# Designing an antibody against a YqzH-like protein

The target is a YqzH-like protein from Bacillus, possibly a single domain of it. The site is largely helical, with adjoining loops, and the binder is an antibody Fv.

Target sequence: MEKPLIAKMIRNSLYQYQHTIDSIPLTKADYDYLSERILHLYHNGKGELHEIVEDVVYEYLTQNEE

Starting heavy and light chains: VH: QVQLVQSGAEVKKPGSSVKVSCKASGGTSNLRAISWVRQAPGQGLEWMGWINIRVGITNYAQKFQGRVIITADESSNTAYMELNSLKSEDTAVYYCAKIRYSRDSEDSPDSYTYLSIWGQGTMVTVSS VL: DIVLTQTPLSLPVSLGDQASISCRSSQSLLPEPERNRFHWYLQKPGQSPKLLIYKVSDRASGVPDRFSGSGSGTDFTLKISRVEAEDLGVYFCSQDDHLIRTTFGAGTKLELK

Predicted complex (target, then binder):
């Protein structure tokens, strides 16, 4: 599983939140972090890849408390 | 203890716009993610959309797409909801609610949000 | 979009009764309860809604253990083992699809006979 493919999946998931690729506020470091977390969960059998991507993006967008 | 304090009641004419504010006060929590929900008199709850202030992402319910604008000012810890082209059916109490995040464990992709703290509500009446 | 159908819409009770409120989803939510983004809110008369149960069955802070939530798939239930006067109001079920599409049930009014 390659990070460029996962980065494309992350961008596609963010598209549902009414953003374009040019307006997505994530840095390269953000994509690397998200990709590593997605791969970790997928490698450990925590779900289908597309579901994990959706869940990790959701986690990122909502995990700003405290 | 964090509290959400909303702006006061408004009476509007059809075709106009309203902008409701929601300011977080108390506690140490900054306003991060806010959802807007309305309730017409005697009716149920209707989700309008949300904003993440830090990342700048918004999402609106399809029903309100094109009429609602949700914004925030991180420095004043205040979120805003603007509803344009008002109609009589927009008469409702408008609530802001703080989105709280929870995750079961670091090894789980599962996380979820819920509306933990609600503002007192802002009555908006649309009449000729 | 997911439609949540609550039954009954009105539930008259006497104090001390058991009460049961159902919420049915038009589409299957995740089969594991720990993965469901399904919640219950209570709106007491003249008040804002308050979180009651989150993640199907977890009680919010300060919610007494006479409240219990259960369910999976399409069928979810809120139970009150002994209704008290402070429990009267309107109960809403809620689901969240990654904050892309959040929906509420129409509400169930718990009221005295």
């Amino acid at each position: 599983m390659e990070k460029p493919l996962i980065a494309k999946m992350i961008r596609n998931s963010l598209y549902q939140y009414q953003h374009t690729i040019d307006s997505i506020p994530l840095t390269k470091a953000d994509y690397d972090y998200l990709s590593e977390r997605i791969l970790h969960l997928y490698h450990n059998g925590k779900g289908e890849l597309h579901e994990i991507v959706e869940d990790v993006v959701y986690e990122y967008l909502t995990q700003n408390e405290e | 203890q964090v509290q959400l304090v909303q702006s006061g009641a408004e009476v509007k004419k059809p075709g106009s716009s309203v902008k409701v504010s929601c300011k977080a006060s108390g506690g140490t929590s900054n306003l991060r993610a806010i959802s807007w929900v309305r309730q017409a008199p005697g009716q149920g709850l209707e989700w309008m959309g949300w904003i993440n202030i830090r990342v700048g992402i918004t999402n609106y319910a399809q029903k309100f797409q094109g009429r609602v604008i949700i914004t925030a000012d991180e420095s004043s810890n205040t979120a805003y909801m603007e509803l344009n082209s008002l109609k009589s059916e927009d008469t409702a109490v408008y609530y802001c609610a703080k989105i709280r995040y929870s995750r079961d464990s670091e090894d789980s992709p599962d996380s979820y949000t819920y509306l933990s703290i609600w503002g007192q509500g802002t009555m908006v009446t649309v009449s000729s | 979009d997911i439609v949540l159908t609550q039954t009954p819409l009105s539930l008259p009770v006497s104090l001390g009764d058991q009460a049961s409120i159902s919420c049915r989803s038009s589409q299957s939510l995740l089969p594991e309860p720990e993965r469901n983004r399904f919640h219950w809110y209570l709106q007491k008369p003249g008040q804002s809604p308050k979180l009651l149960i989150y993640k199907v069955s977890d009680r919010a802070s300060g919610v007494p253990d006479r409240f219990s939530g259960s369910g999976s798939g399409t069928d979810f239930t809120l139970k009150i083992s002994r209704v008290e006067a402070e429990d009267l109001g309107v109960y809403f079920c809620s689901q969240d699809d990654h904050l892309i599409r959040t929906t509420f049930g129409a509400g169930t009014k718990l009221e005295l006979k």

Numbering runs sequentially along each chain, not by an antibody scheme. All structures and binding outcomes here are computed, and none has been measured. Each design is built on and compared with the reference, the best design so far.

## Around target Y58 and D55

Q: True or false: heavy-chain R32Y, G56F and T113V together weaken predicted binding.

A: True, and the starting design remains the reference. There, heavy-chain R32 hydrogen-bonds to the backbone of target N64, T113 hydrogen-bonds to and rests against target Y58, and G56 has no steady contact. The changes remove a charge and a hydroxyl and add a bulky ring. With no reliable model of the new complex, the cause stays open.

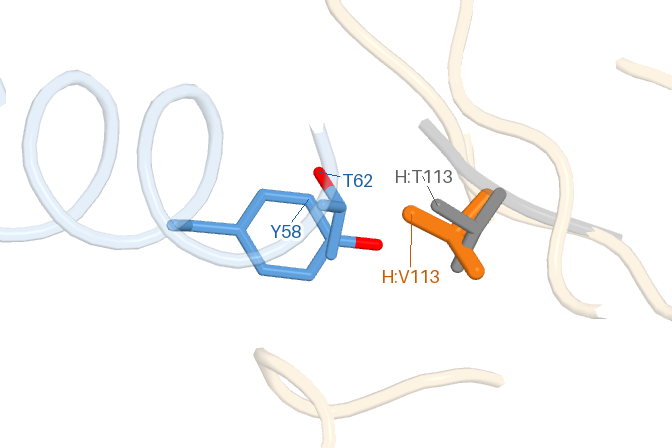
Heavy-chain T113V beside target Y58 and T62, with the old side chain gray, the new one orange and target residues blue. Each close-up shows one of several predicted models, with close polar atoms joined by dashes; a bond that most other predictions lack is treated as absent in the text.

Q: Does light-chain P33K weaken or strengthen the modelled grip?

A: Neither, so it is not kept. The CDR-L1 proline has no steady contact, whereas lysine forms a salt bridge with target D55. Light-chain R37 loses its packing against target Y58, which may offset the gain.

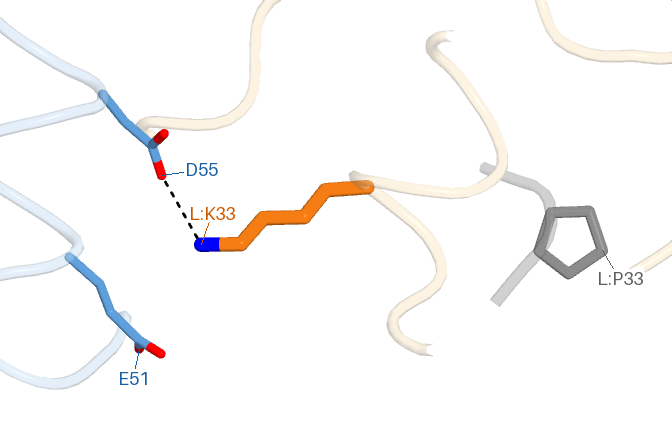
Light-chain P33K near target E51 and D55, with the old binder laid onto the new pose.

Q: Light-chain H98N with L99A: good idea or bad idea for binding?

A: Bad idea by the prediction, as binding drops. In the reference, both CDR-L3 residues lie against target Y58, and H98 hydrogen-bonds to target Y17 and D55. Smaller side chains plausibly leave Y58 less covered, though the new pose is too uncertain to confirm it.

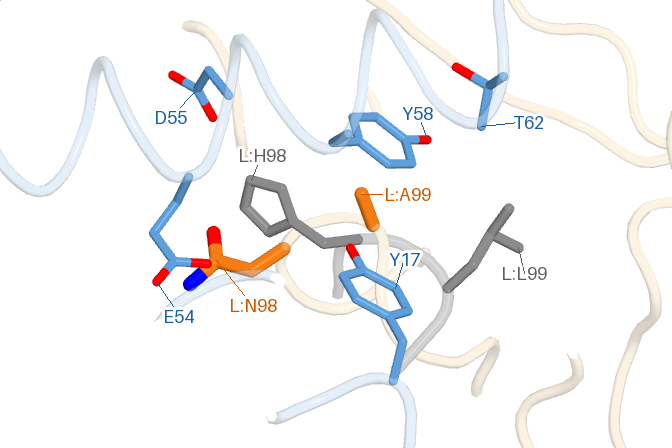
Light-chain H98N and L99A laid onto the earlier pose, with target Y17, E54, D55, Y58 and T62.

## The target's tail and the patch around Y17

Q: Would heavy-chain R100V strengthen the computed grip?

A: No, it stays roughly where it was, as does the reference. The CDR-H3 arginine only grazes target E65 and E66, and valine only grazes target N64. The positive charge seems to contribute little, despite the acids nearby.

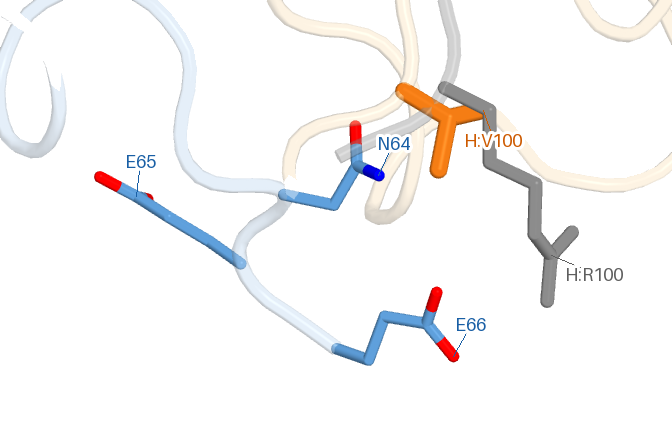
Heavy-chain R100V near target N64, E65 and E66.

Q: Assume heavy-chain I57Q and S105A are introduced. Is binding predicted to drop?

A: Yes, and the pair is set aside. I57 in CDR-H2 nestles against target Y17 and L61, while S105 has no steady contact. Polar glutamine may suit that greasy patch poorly, but the changes come together and yield no dependable pose.

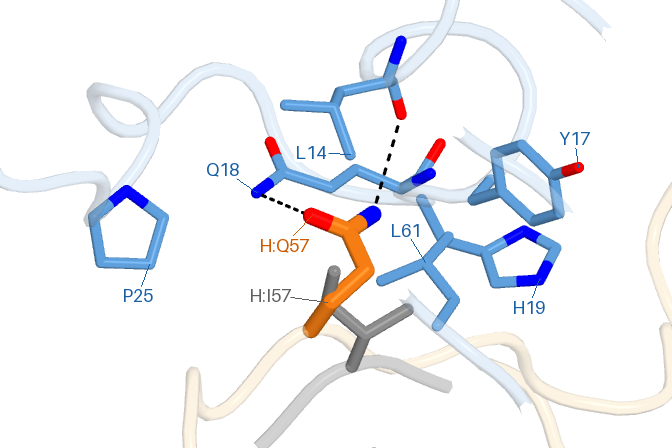
Heavy-chain I57Q among target L14, Y17, Q18, H19, P25 and L61.

Q: True or false: heavy-chain R100Y makes a weaker binder in the model.

A: False; predicted binding barely shifts, and the change is not kept. Tyrosine trades arginine's glancing contacts for no steady contact at all. Together with valine, it suggests a tolerant position.

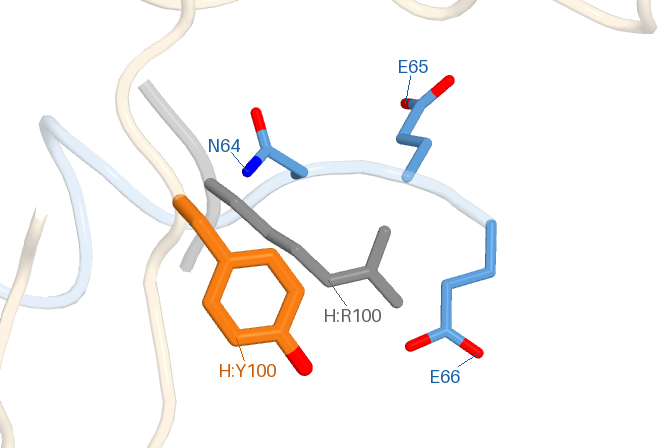
Heavy-chain R100Y near target N64, E65 and E66.

Q: Do heavy-chain W50V and D107L with light-chain I100W weaken or strengthen the expected grip?

A: They weaken it, so the reference stands. Heavy-chain W50 and light-chain I100 both press on target Y17, while heavy-chain D107 only brushes the area around target L41. Shrinking one partner of Y17 and enlarging the other may spoil the fit, but no trustworthy pose emerges to show it.

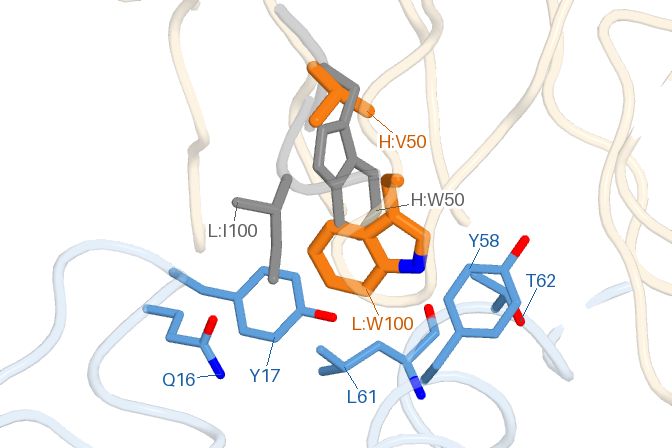
Light-chain I100W and heavy-chain W50V laid onto the earlier pose, with target Q16, Y17, Y58, L61 and T62.

## The heavy-chain loops

Q: Heavy-chain E106D with P109Q: good or bad for predicted binding?

A: Neither, really. It holds steady, and the pair is not carried forward. Position 106 gives up a backbone hydrogen bond to target R37, and position 109 stops packing against target L41 and K46. Both new residues only skim the surface. This stretch of CDR-H3 may matter little, or new hydrogen bonds from heavy-chain R32 may compensate.

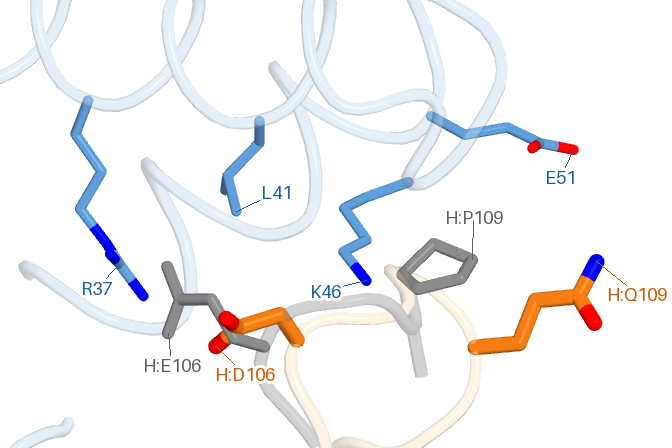
Heavy-chain P109Q and E106D near target R37, L41, K46 and E51, with the old binder laid onto the new pose.

Q: Would heavy-chain I57Y strengthen the modelled grip?

A: No, it weakens it, and isoleucine stays. This lone change shows that position 57 is sensitive, although the complex cannot be placed with confidence. Considering glutamine too, the patch at target Y17 and L61 appears to prefer a compact, nonpolar side chain.

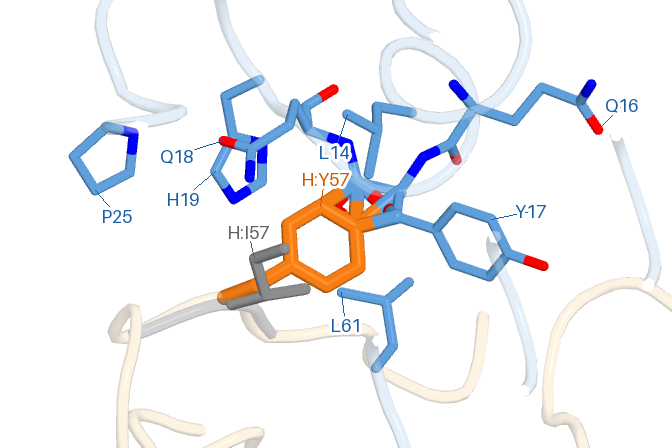
Heavy-chain I57Y among target L14, Q16, Y17, Q18, H19, P25 and L61.

Q: Assume heavy-chain V55L and S111Q are introduced. Is binding predicted to drop?

A: No, it is predicted to rise, and this design becomes the reference. Leucine keeps valine's contact with target P25 and extends to L26. Where serine hardly reaches the target, glutamine packs against target D55 and Y58 and hydrogen-bonds to the D55 backbone. Either longer side chain could account for the gain. Meanwhile, light-chain R37 loses its salt bridge to target D55.

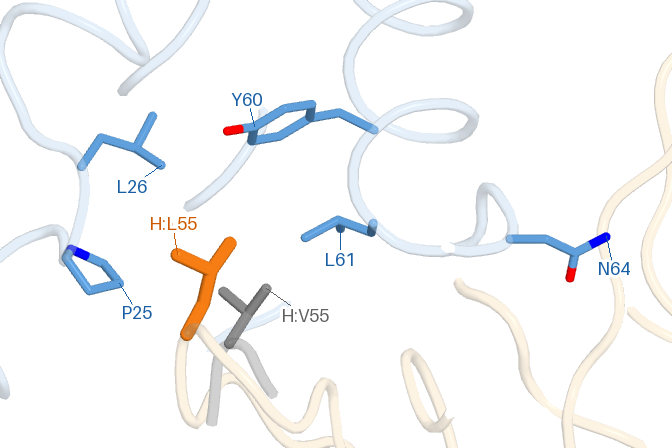
Heavy-chain V55L near target P25, L26, Y60, L61 and N64.

Q: True or false: heavy-chain N59K, I99V and Q111N weaken computed binding.

A: True, by a wide margin, and none is kept. K59 and V99 gain hydrogen bonds to target Q16 and N64 respectively, but position 99 stops packing against target T62. N111 still meets target Y58 yet loses D55, probably because asparagine is shorter. The blame cannot be pinned on one change.

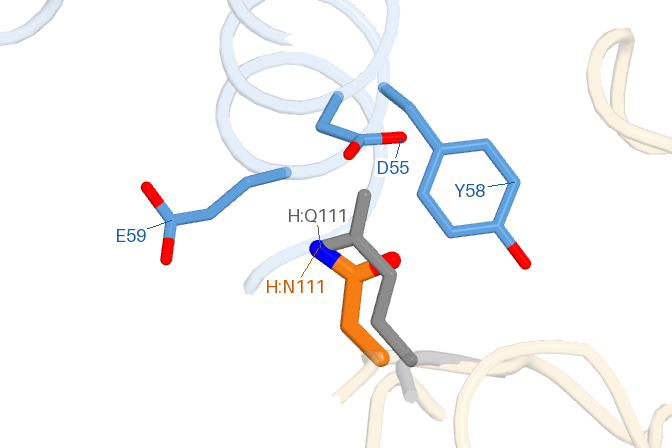
Heavy-chain Q111N beside target D55, Y58 and E59.

Q: Do heavy-chain L31H, R32H and Q111H weaken or strengthen the predicted grip?

A: They weaken it, leaving the reference unchanged. H31 adds only faint contacts. H32 gives up all of arginine's, including a salt bridge with target E65 and a hydrogen bond to the backbone of target Y60. H111 keeps the packing but not the hydrogen bond to target D55. These lost polar links are a likely explanation.

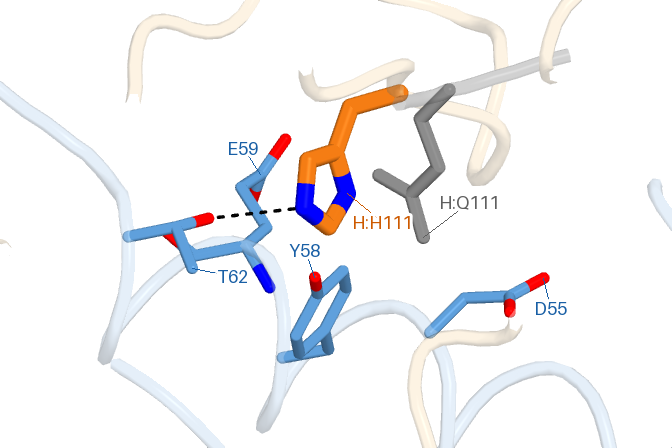
Heavy-chain Q111H beside target D55, Y58, E59 and T62.

## Target D55 and the flanking surfaces

Q: Light-chain P33K on the current reference: good idea or bad idea?

A: Good idea in the model: predicted affinity rises, and this becomes the reference. Lysine again forms a salt bridge with target D55 that proline cannot. It may count for more now because light-chain R37 no longer pairs with that acid. A neutral change can behave differently in a new background.

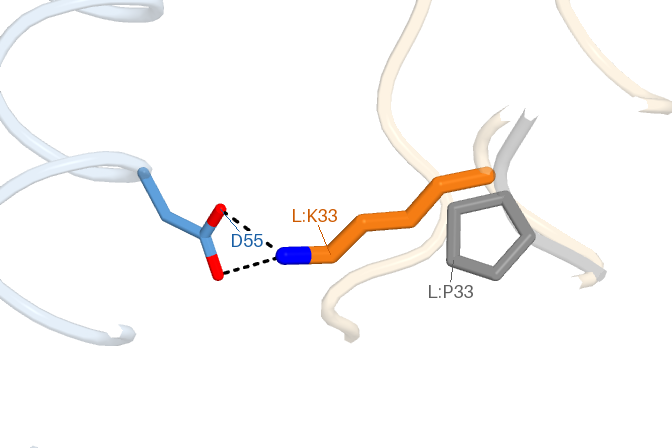
Light-chain P33K beside target D55.

Q: Would heavy-chain L55Y with Q111R strengthen the computed grip?

A: No, it weakens it sharply, and both are dropped. Tyrosine keeps leucine's packing and adds hydrogen bonds to target D30 and Y60, but heavy-chain R54 loses its links to those same residues. R111 forms a salt bridge with target D55 while giving up the backbone hydrogen bond and the contact with target Y58. The new bonds may simply displace better ones.

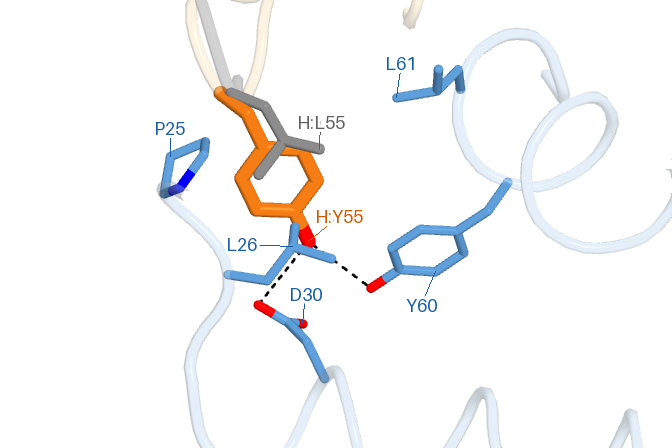
Heavy-chain L55Y among target P25, L26, D30, Y60 and L61.

Q: Assume heavy-chain S102G and T113I and light-chain E32P are introduced. Is binding predicted to drop?

A: No, it is predicted to rise, and all three are kept. I113 loses threonine's hydrogen bonds to target Y58 but still packs against Y58 and T62, which may suit a larger nonpolar group. The other two positions have no steady contact before or after, though glycine and proline could reshape their loops. Valine at 113 belonged to a weaker design, so the gain cannot be credited to nonpolar character alone.

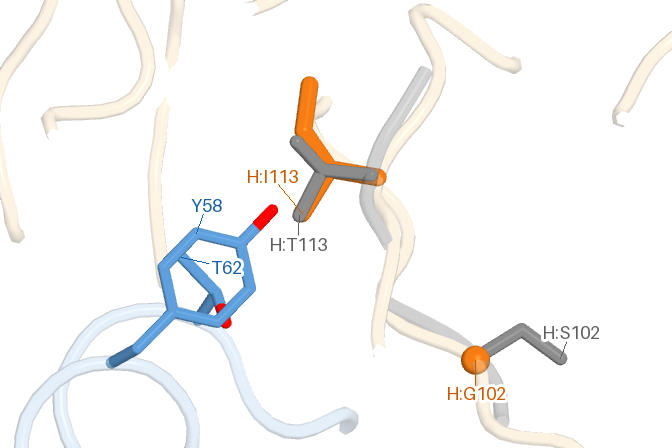
Heavy-chain T113I and S102G, with target Y58 and T62.

## The whole interface

That last design is the best overall, with a confidently modelled interface and far stronger predicted binding than the start. It carries heavy-chain V55L, S102G, S111Q and T113I, and light-chain E32P and P33K.

Final sequences: VH: QVQLVQSGAEVKKPGSSVKVSCKASGGTSNLRAISWVRQAPGQGLEWMGWINIRLGITNYAQKFQGRVIITADESSNTAYMELNSLKSEDTAVYYCAKIRYGRDSEDSPDQYIYLSIWGQGTMVTVSS VL: DIVLTQTPLSLPVSLGDQASISCRSSQSLLPPKERNRFHWYLQKPGQSPKLLIYKVSDRASGVPDRFSGSGSGTDFTLKISRVEAEDLGVYFCSQDDHLIRTTFGAGTKLELK

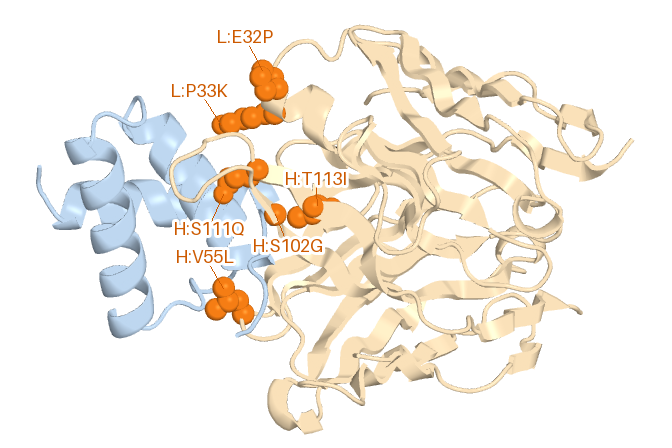
The final complex, with the target pale blue, the binder pale orange and side chains that differ from the start as orange spheres.

The predictions favor close packing around target Y17, Y58, L61 and T62, supplied by heavy-chain W50, Y101 and I113 and light-chain L99 and I100, with light-chain H98 hydrogen-bonding to Y17. Near target P25, they favor aliphatic side chains at heavy-chain 55 and 57.

At target D55, they favor lysine at light-chain 33 alongside glutamine at heavy-chain 111, which reaches the target backbone. Arginines at heavy-chain 32 and 54 supply further polar links, while heavy-chain 100, 106 and 109 appear tolerant.

They argue against tyrosine at heavy-chain 57. Less certainly, because those changes come in groups, they discourage trimming the side chains around target Y17 and Y58, replacing heavy-chain R32 or Q111, and adding polar bonds at the expense of existing ones.